The target was a DUF6970 domain-containing protein from Hymenobacter, possibly a single domain of it.

Target sequence: MKRTLTLIMLGTLGLNACKKDEVTEDIPGCITQEVEAFTVNSTCKTTGLTTGASVKQYRFQNDLVYVFDEGSCQAGFSLVYNQKCEGIGSLGGFAGSTKINGESFSKAEFMRTIWQN

Starting nanobody (VHH), numbered sequentially along the chain: EVQLVESGGGLVQAGDSLRLSCTASGRTFNLYLVAWFRQAPGKEREFVSVIIIHVGITDYADSVRGRFSISADSAKNTVYLQMNSLKPEDTAVYYCAVRLSWGRRGGVKVNNKLHWGQGTQVTVSS

Here is the predicted structure of the unmutated complex.
């Protein structure tokens, strides 16, 4: 986020993120290991009309979760892990699933991209 | 080439239980995910249940949630579908479909292709 000028066409800008972030939202080591394994196995790369595989962090049901998305080269399957690296559900795929723990994942707040192919 | 052997189908009465099995045989690969589909006469094939083997994540169609349970014995390349409280509406040919993984452990490659079994008939009479 730019703090000043993205709005010079529209005004001034300040960044809302003046906090120290280097220690507040550390990714669990077990998630880092899962990302490493996922990247080795993931061949779907972002191209013109193809969205590649990715790992993204969300806030959902007052917890941080990690969505391991196969990308559009495949069946569109995403696995969802919690902070303890437990698989808590899947999205898309054959069922076209949209819910985790009985609640629509559309309510999840995107936090950041951990890895993108 | 993978071969899938489905078993456990049959004729039962409403309220009964059945357990279907799907065993994959072949060389140098493991199951990555196993799904069950079913097709009733005159209807399109529909999703029933899926398990993603390495993480144990399961999912179900709403019509079977709470009655059916999917589980795996990955050492035997076999997946089970426990079907409880069967209804006449569950009458169908049940197919297992698999995506495979292969390569060395730790560097597993995942196959994008679904491999289908021949199907097993489940008939539930009222």
């Amino acid at each position: 986020m730019k703090r000043t000028l993205t709005l010079i066409m529209l005004g001034t800008l300040g960044l809302n993120a003046c906090k120290k972030d280097e220690v507040t939202e550390d990714i669990p080591g077990c998630i880092t290991q899962e990302v490493e394994a996922f990247t080795v196995n993931s061949t779907c790369k972002t191209t013109g009309l193809t969205t590649g595989a990715s790992v993204k962090q969300y806030r959902f049901q007052n917890d941080l979760v990690y969505v391991f998305d196969e990308g559009s080269c495949q069946a569109g399957f995403s696995l969802v892990y919690n902070q303890k690296c437990e698989g808590i559900g899947s999205l898309g795929g054959f069922a076209g699933s949209t819910k985790i723990n009985g609640e629509s994942f559309s309510k999840a707040e995107f936090m950041r991209t951990i890895w993108q192919n | 080439e993978v071969q899938l052997v489905e078993s456990g189908g049959g004729l039962v009465q409403a309220g009964d239980s059945l357990r279907l099995s799907c065993t994959a045989s072949g060389r140098t690969f493991n199951l990555y995910l196993v799904a069950w589909f079913r097709q009733a006469p005159g209807k399109e094939r529909e999703f029933v249940s899926v398990i993603i083997i390495h993480v144990g994540i399961t999912d179900y169609a709403d019509s079977v949630r709470g009655r059916f349970s999917i589980s795996a014995d990955s050492a035997k390349n076999t997946v089970y579908l426990q079907m409880n409280s069967l209804k006449p509406e569950d009458t169908a040919v049940y197919y297992c479909a698999v995506r495979l993984s292969w390569g060395r452990r730790g560097g597993v490659k995942v196959n994008n292709k679904l491999h289908w079994g021949q199907g097993t008939q489940v008939t539930v009479s009222s």

The structures and effects on binding described here were computed, so they are presumably sensible estimates, but none was measured.

The first mutant combined Y32S, I57T and V108Y. In the starting nanobody, which served as the reference, Tyr32 (CDR1) grazed target Glu70 and Leu79, Ile57 (CDR2) lay against target Leu79, Gly87 and Gly89, and the backbone of Val108 (CDR3) hydrogen-bonded to target Asn41. The combination was predicted to be very harmful. No reliable complex emerged. A polar threonine may have suited the nonpolar patch under position 57 poorly, though any of the three replacements could have been responsible.

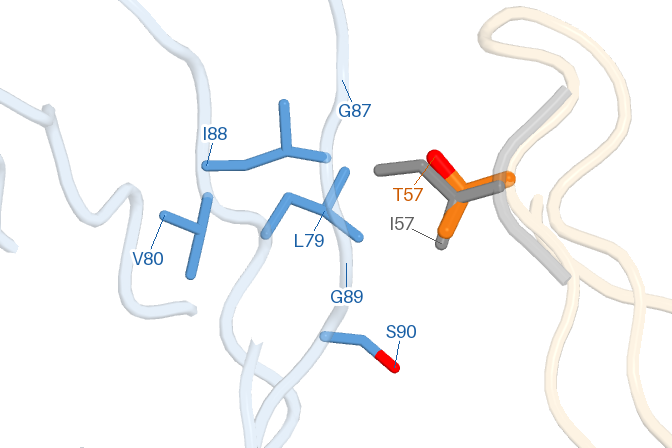
I57T laid onto the reference pose near target Leu79, Gly87 and Gly89, with the old side chain gray, the new one orange and target residues blue. In every panel, a dashed line is a polar contact in that particular model; the text follows the consensus of the predictions, so the two can differ.

G107A and L114S both altered CDR3, where Gly107 brushed target Asn41 and Leu114 rested on target Phe94. Together they were predicted to be very harmful, leaving the binding mode uncertain. Serine is small and polar, and probably could not cover the phenyl ring as leucine had.

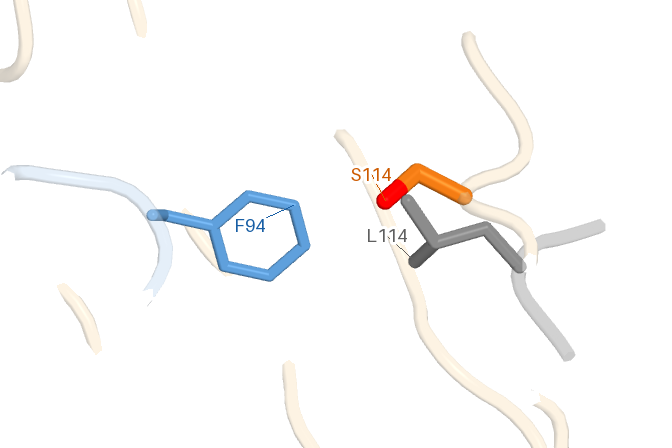
L114S beside target Phe94.

G107A appeared again with L33S and L114M. Besides the light contact of Gly107 with target Asn41, this involved Leu33 (CDR1) against target Phe77 and Leu114 against target Phe94. The prediction was a harmful effect, with no dependable pose. Methionine kept position 114 nonpolar, but serine at 33 presumably left Phe77 less well covered.

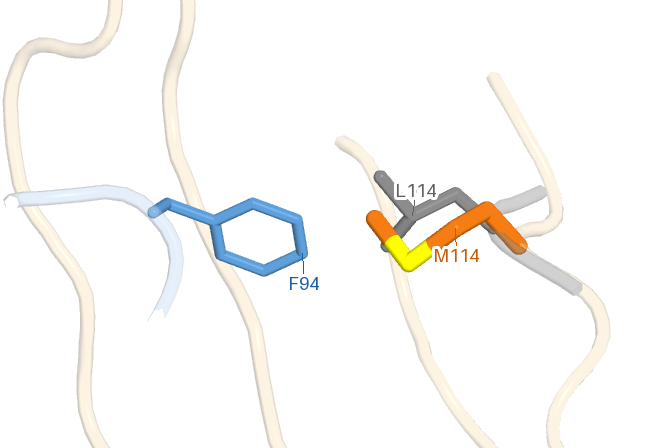
L114M beside target Phe94.

Y32F and A35V changed two CDR1 residues: Tyr32, at the fringe of target Glu70 and Leu79, and Ala35, which touched target Phe94. Modest as they were chemically, the replacements were predicted to be very harmful. The nanobody could not be placed with confidence. A branched valine may have crowded Phe94, although the lost tyrosine hydroxyl could also have mattered.

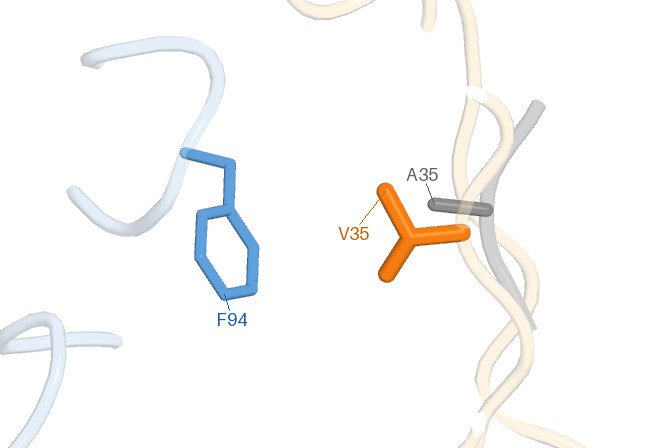
A35V beside target Phe94.

The next mutant carried L33M and I52M. Leu33 sat against target Phe77, and Ile52 (CDR2) against target Phe77 and Leu79. This pair was predicted to be harmless, though no improvement, and the reference stayed. Met52 kept the same partners, while Met33 shifted to Phe94. Flexible nonpolar side chains of similar size could apparently adapt to this hydrophobic surface.

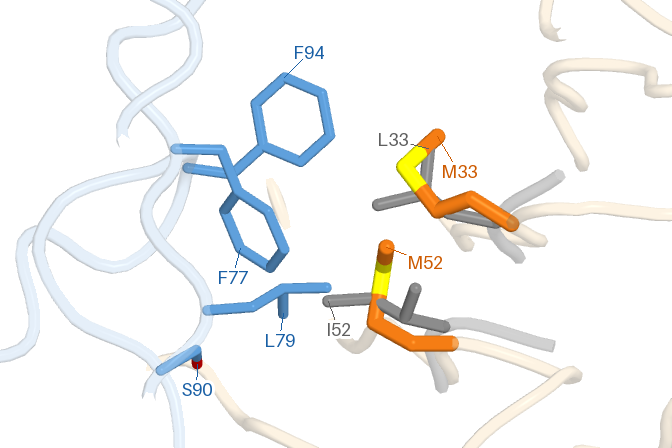
I52M and L33M among target Phe77, Leu79 and Phe94.

A35W, R99L and L114Y replaced Ala35 and Leu114, both in contact with target Phe94, and Arg99 (CDR3), which formed a salt bridge with target Glu70. A very harmful effect was predicted, and no trustworthy pose was found. Two larger rings probably overfilled the space around Phe94, while leucine offered the carboxylate no charged partner.

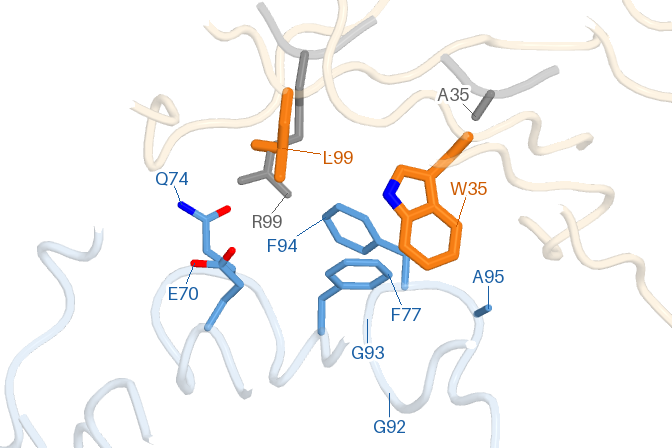
A35W and R99L near target Glu70, Gln74, Phe77 and Phe94.

Another mutant joined I57L, R99P and K109R. Ile57 covered target Leu79, Gly87 and Gly89, Arg99 paired with target Glu70, and Lys109 (CDR3) only skimmed target Asn41. The set was predicted to be very harmful, and its position on the target was unresolved. Proline seemed the likeliest cause, since it removes the charge and constrains the backbone at the base of CDR3.

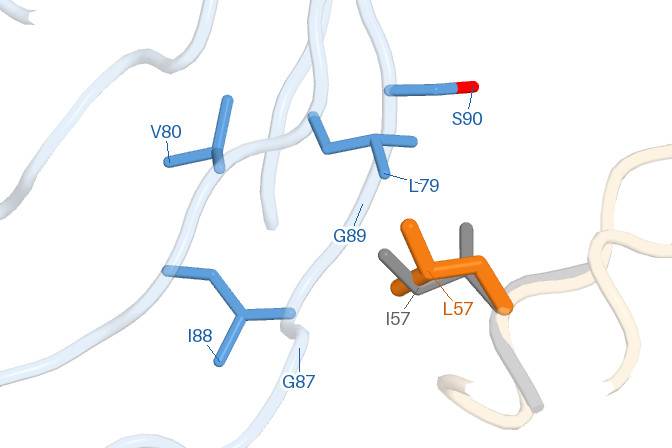
I57L laid onto the reference pose near target Leu79, Gly87 and Gly89.

V50S and I52L lay in CDR2, where Val50 made slight contact with target Phe77 and Ile52 fitted against target Phe77 and Leu79. They were predicted to be harmful, and the modelled complex was unreliable. Position 52 had accepted methionine, so the polar serine beside a hydrophobic patch was a plausible culprit, though leucine's different branching could not be excluded.

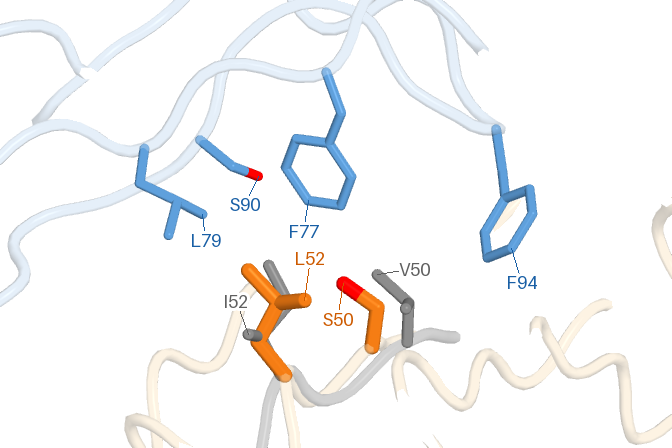
I52L and V50S near target Phe77, Leu79 and Phe94.

L33V, I57Y and L114K each changed a nonpolar contact: Leu33 with target Phe77, Ile57 with target Leu79, Gly87 and Gly89, and Leu114 with target Phe94. The mutant was predicted to be very harmful and had no well-defined pose. Tyrosine may have been too large for the close approach to the glycines, and lysine would have brought a charge to a hydrophobic spot.

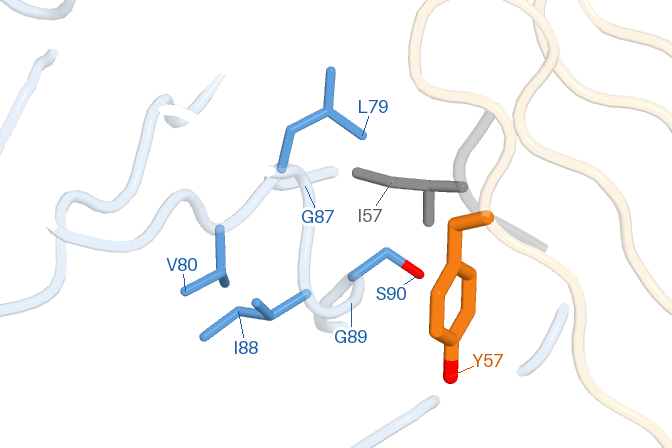
I57Y near target Leu79, Gly87 and Gly89.

H54M and R99F replaced His54 (CDR2), which lightly touched target Tyr81, and Arg99, the partner of target Glu70. These were predicted to be very harmful. No credible arrangement of the two proteins resulted, perhaps because a neutral ring could not stand in for the salt bridge.

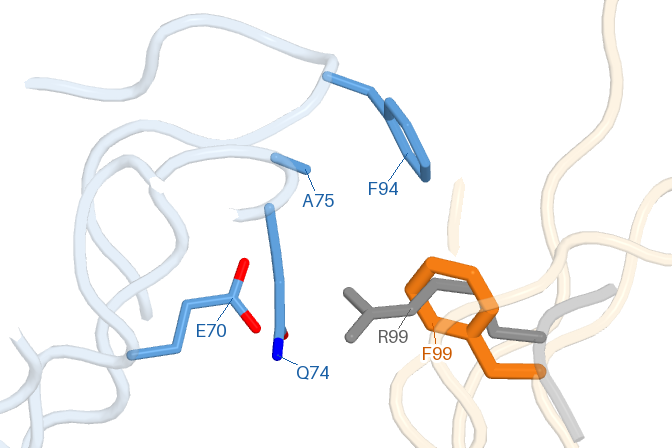
R99F near target Glu70, Gln74 and Phe94.

Y32H and R99N changed the neighbors of target Glu70: Tyr32, which grazed it and target Leu79, and Arg99, which formed the ion pair. For this mutant the prediction was very harmful, with the pose again in doubt. Asparagine is polar but short and uncharged, which suggested that polarity alone was insufficient at 99.

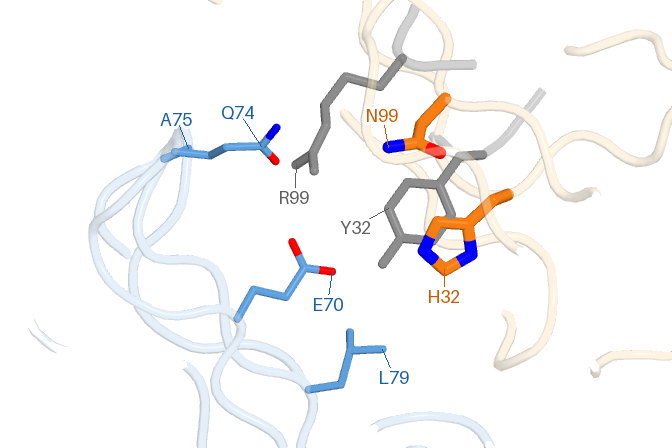
R99N and Y32H near target Glu70, Gln74 and Leu79.

L31R was paired with V108T. Leu31 (CDR1) had no consistent contact with the target, and Val108 bonded through its backbone to target Asn41. The pair was predicted to be helpful and became the reference. Arg31 formed a salt bridge with Glu34 on the target's helix, whereas Thr108 only brushed Asn41. Elsewhere, nanobody Val50, Ile57 and Trp102 gained contacts with target Phe94, Ser90 and Phe38, respectively. The new charge pair was the likeliest benefit, although neither replacement was tested alone.

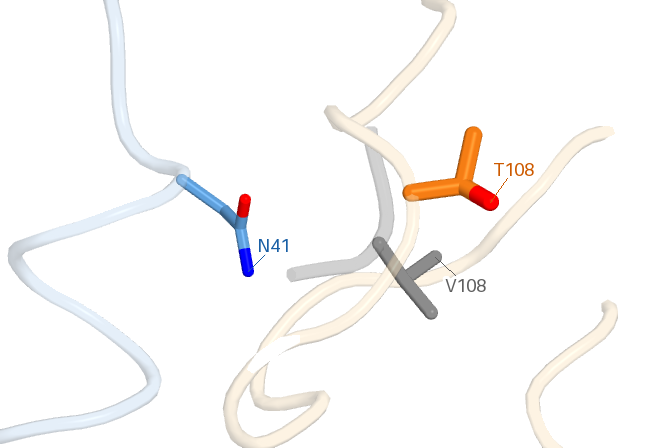
V108T beside target Asn41.

R31G and R99I were made on this reference, in which Arg31 paired with target Glu34, and Arg99 paired with target Glu70 and hydrogen-bonded to target Gln74. Replacing both was predicted to be very harmful. The complex lost its definition, presumably because neither glutamate retained its positive partner.

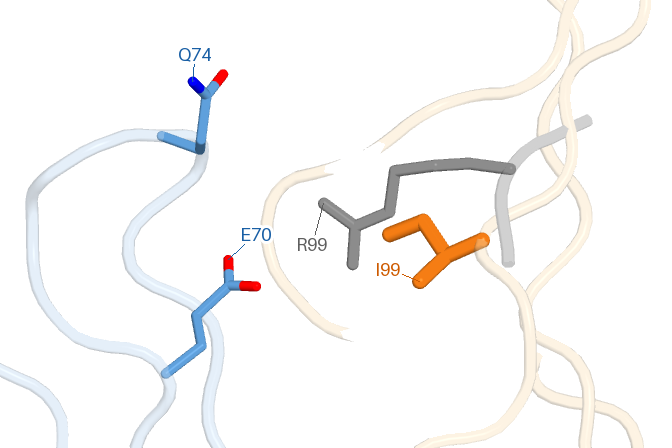
R99I near target Glu70 and Gln74.

D59Q accompanied a return to R99F. Asp59 (CDR2) hydrogen-bonded to target Ser97, while Arg99 engaged target Glu70 and Gln74. The mutant was predicted to be harmful. Gln59 reached widely, touching Phe77 and Ala95 and hydrogen-bonding to Ser90, Ser97 and the backbone of Gly92, Phe94 and Ala95, and Phe99 settled against Phe94. However, the salt bridge was gone, and nanobody Phe47, Val50 and Val110 lost contact with target Ala95, Phe94 and Asn41, respectively. The added hydrogen bonds apparently did not make up for these losses.

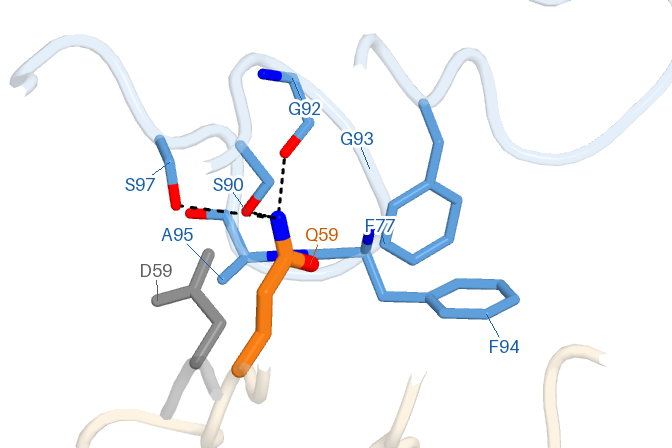
D59Q among target Phe77, Ser90, Phe94, Ala95 and Ser97.

R104S, K109L and N112K all fell in CDR3. Arg104 bonded through its backbone to target Asn41, Lys109 skimmed the same residue, and Asn112 rested on target Gln74. The three were predicted to be harmless, with no clear gain, and were not kept. Ser104 preserved the backbone bond, Leu109 had no lasting contact, and Lys112 grazed Thr43 and Gln74. These side chains probably contributed little, and a backbone bond can survive a change of side chain.

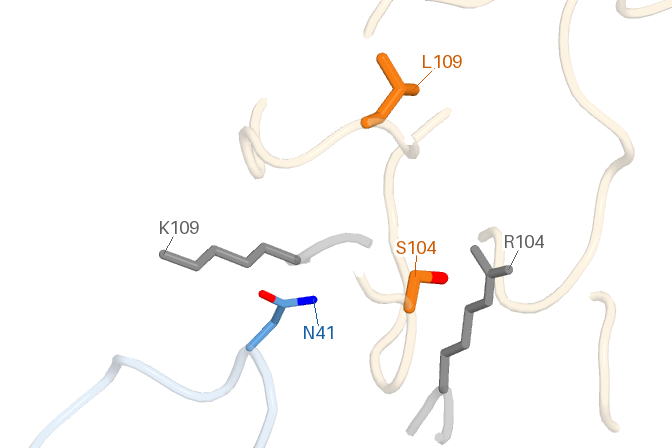
R104S and K109L near target Asn41.

S101M and R104Y replaced Ser101 (CDR3), which had no regular partner on the target, and Arg104, with its backbone bond to target Asn41. A helpful effect was predicted, making this mutant the reference. Met101 lightly touched Glu70, Phe77 and Leu79, and Tyr104 kept only a faint contact with Asn41. Nanobody Trp102 gained target Phe68 and nanobody Asp59 gained target Ala95, while Ile57 lost target Ser90. The new side chains touched too little to explain the result directly, but may have helped seat the neighboring tryptophan.

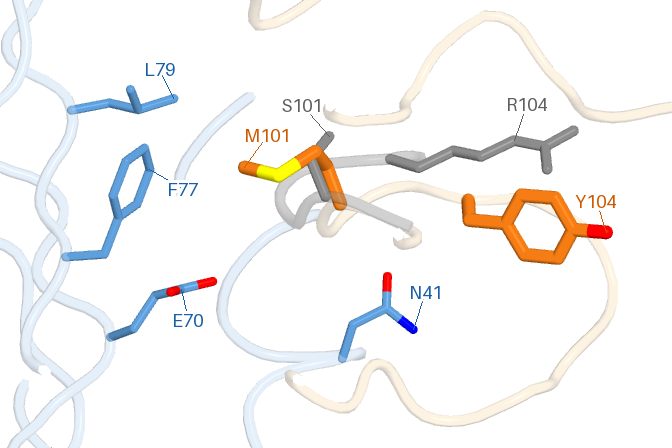
R104Y and S101M near target Asn41, Glu70, Phe77 and Leu79.

R31K and L33M revisited CDR1, where Arg31 paired with target Glu34 and Leu33 now touched both target Phe77 and Phe94. The two were predicted to be harmful. Met33 kept both rings, but Lys31 made no stable contact, and nanobody Asp59 lost target Ala95. Since L33M had been tolerated in an earlier mutant, suspicion fell on lysine, which has the charge of arginine but less reach and no forked hydrogen-bonding group.

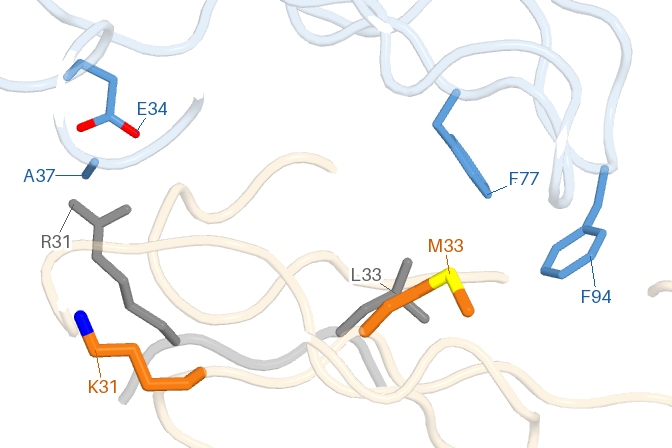
L33M and R31K near target Glu34, Phe77 and Phe94.

I57V, G107L and N111D came together in another mutant. In the reference, Ile57 lay on target Gly87 and Gly89, while Gly107 and Asn111 (CDR3) had no persistent target contacts. The combination was predicted to be very helpful and was carried forward. Val57 touched Leu79 as well as both glycines, and Leu107 leaned on Asn41 and hydrogen-bonded to it through the backbone. Asp111 stayed out of contact. Nanobody Val55 also reached target Leu79, and the Thr108 backbone bonded to Asn41. The smaller valine may have let CDR2 sit closer while leucine steadied CDR3 against the helix, though their shares could not be separated.

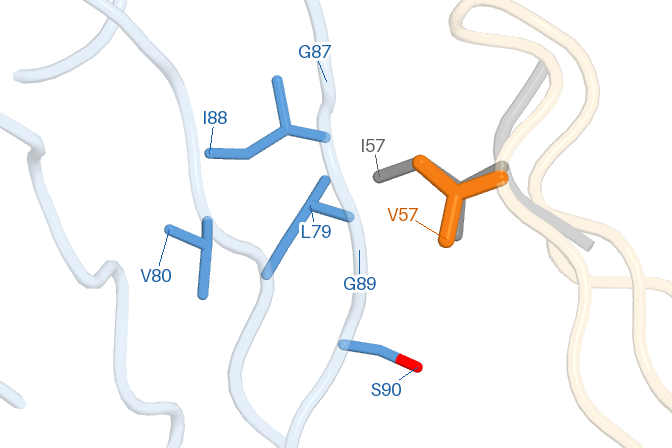
I57V near target Leu79, Gly87 and Gly89.

That mutant was the best overall, with a confidently modelled interface and a large predicted improvement over the start. It carried L31R, I57V, S101M, R104Y, G107L, V108T and N111D.

Final sequence: EVQLVESGGGLVQAGDSLRLSCTASGRTFNRYLVAWFRQAPGKEREFVSVIIIHVGVTDYADSVRGRFSISADSAKNTVYLQMNSLKPEDTAVYYCAVRLMWGYRGLTKVDNKLHWGQGTQVTVSS

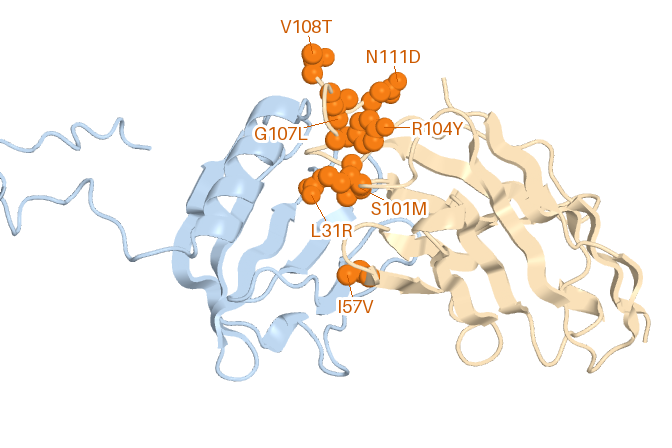
The whole final complex, with the target pale blue, the nanobody pale orange and the side chains that differ from the start as orange spheres.

Taken together, the predictions favored a close nonpolar fit supported by salt bridges. Target Phe94 was surrounded by nanobody framework residues Phe37 and Phe47 and by Leu114. The target's strand surface around Phe77, Leu79, Tyr81 and Gly89 suited moderately sized aliphatic side chains at nanobody positions 52, 55 and 57, with valine at 57 in the best design. Arginine was favored at 31 for target Glu34 and at 99 for target Glu70, and every mutant lacking Arg99 was predicted to be worse.

In the final model, nanobody Trp102 hydrogen-bonded to target Glu34 and nestled among target Ala37, Phe38, Asn41, Phe68, Glu70 and Leu79, although it was never varied. Target Asn41 was held by the backbone of nanobody Gly103, Leu107, Thr108 and Val110, so loop shape there probably mattered more than most individual side chains. Nanobody His54, Asp59 and Asn112 added hydrogen bonds to target Tyr81, Ser97 and Gln74, respectively.

The predictions argued against losing either of these arginines, even to lysine at 31, against enlarging Ala35 or replacing Leu114 beside target Phe94, and against polar or bulky residues at nanobody positions 33, 50 and 57. Because every mutant carried several replacements, each of these preferences remained an inference.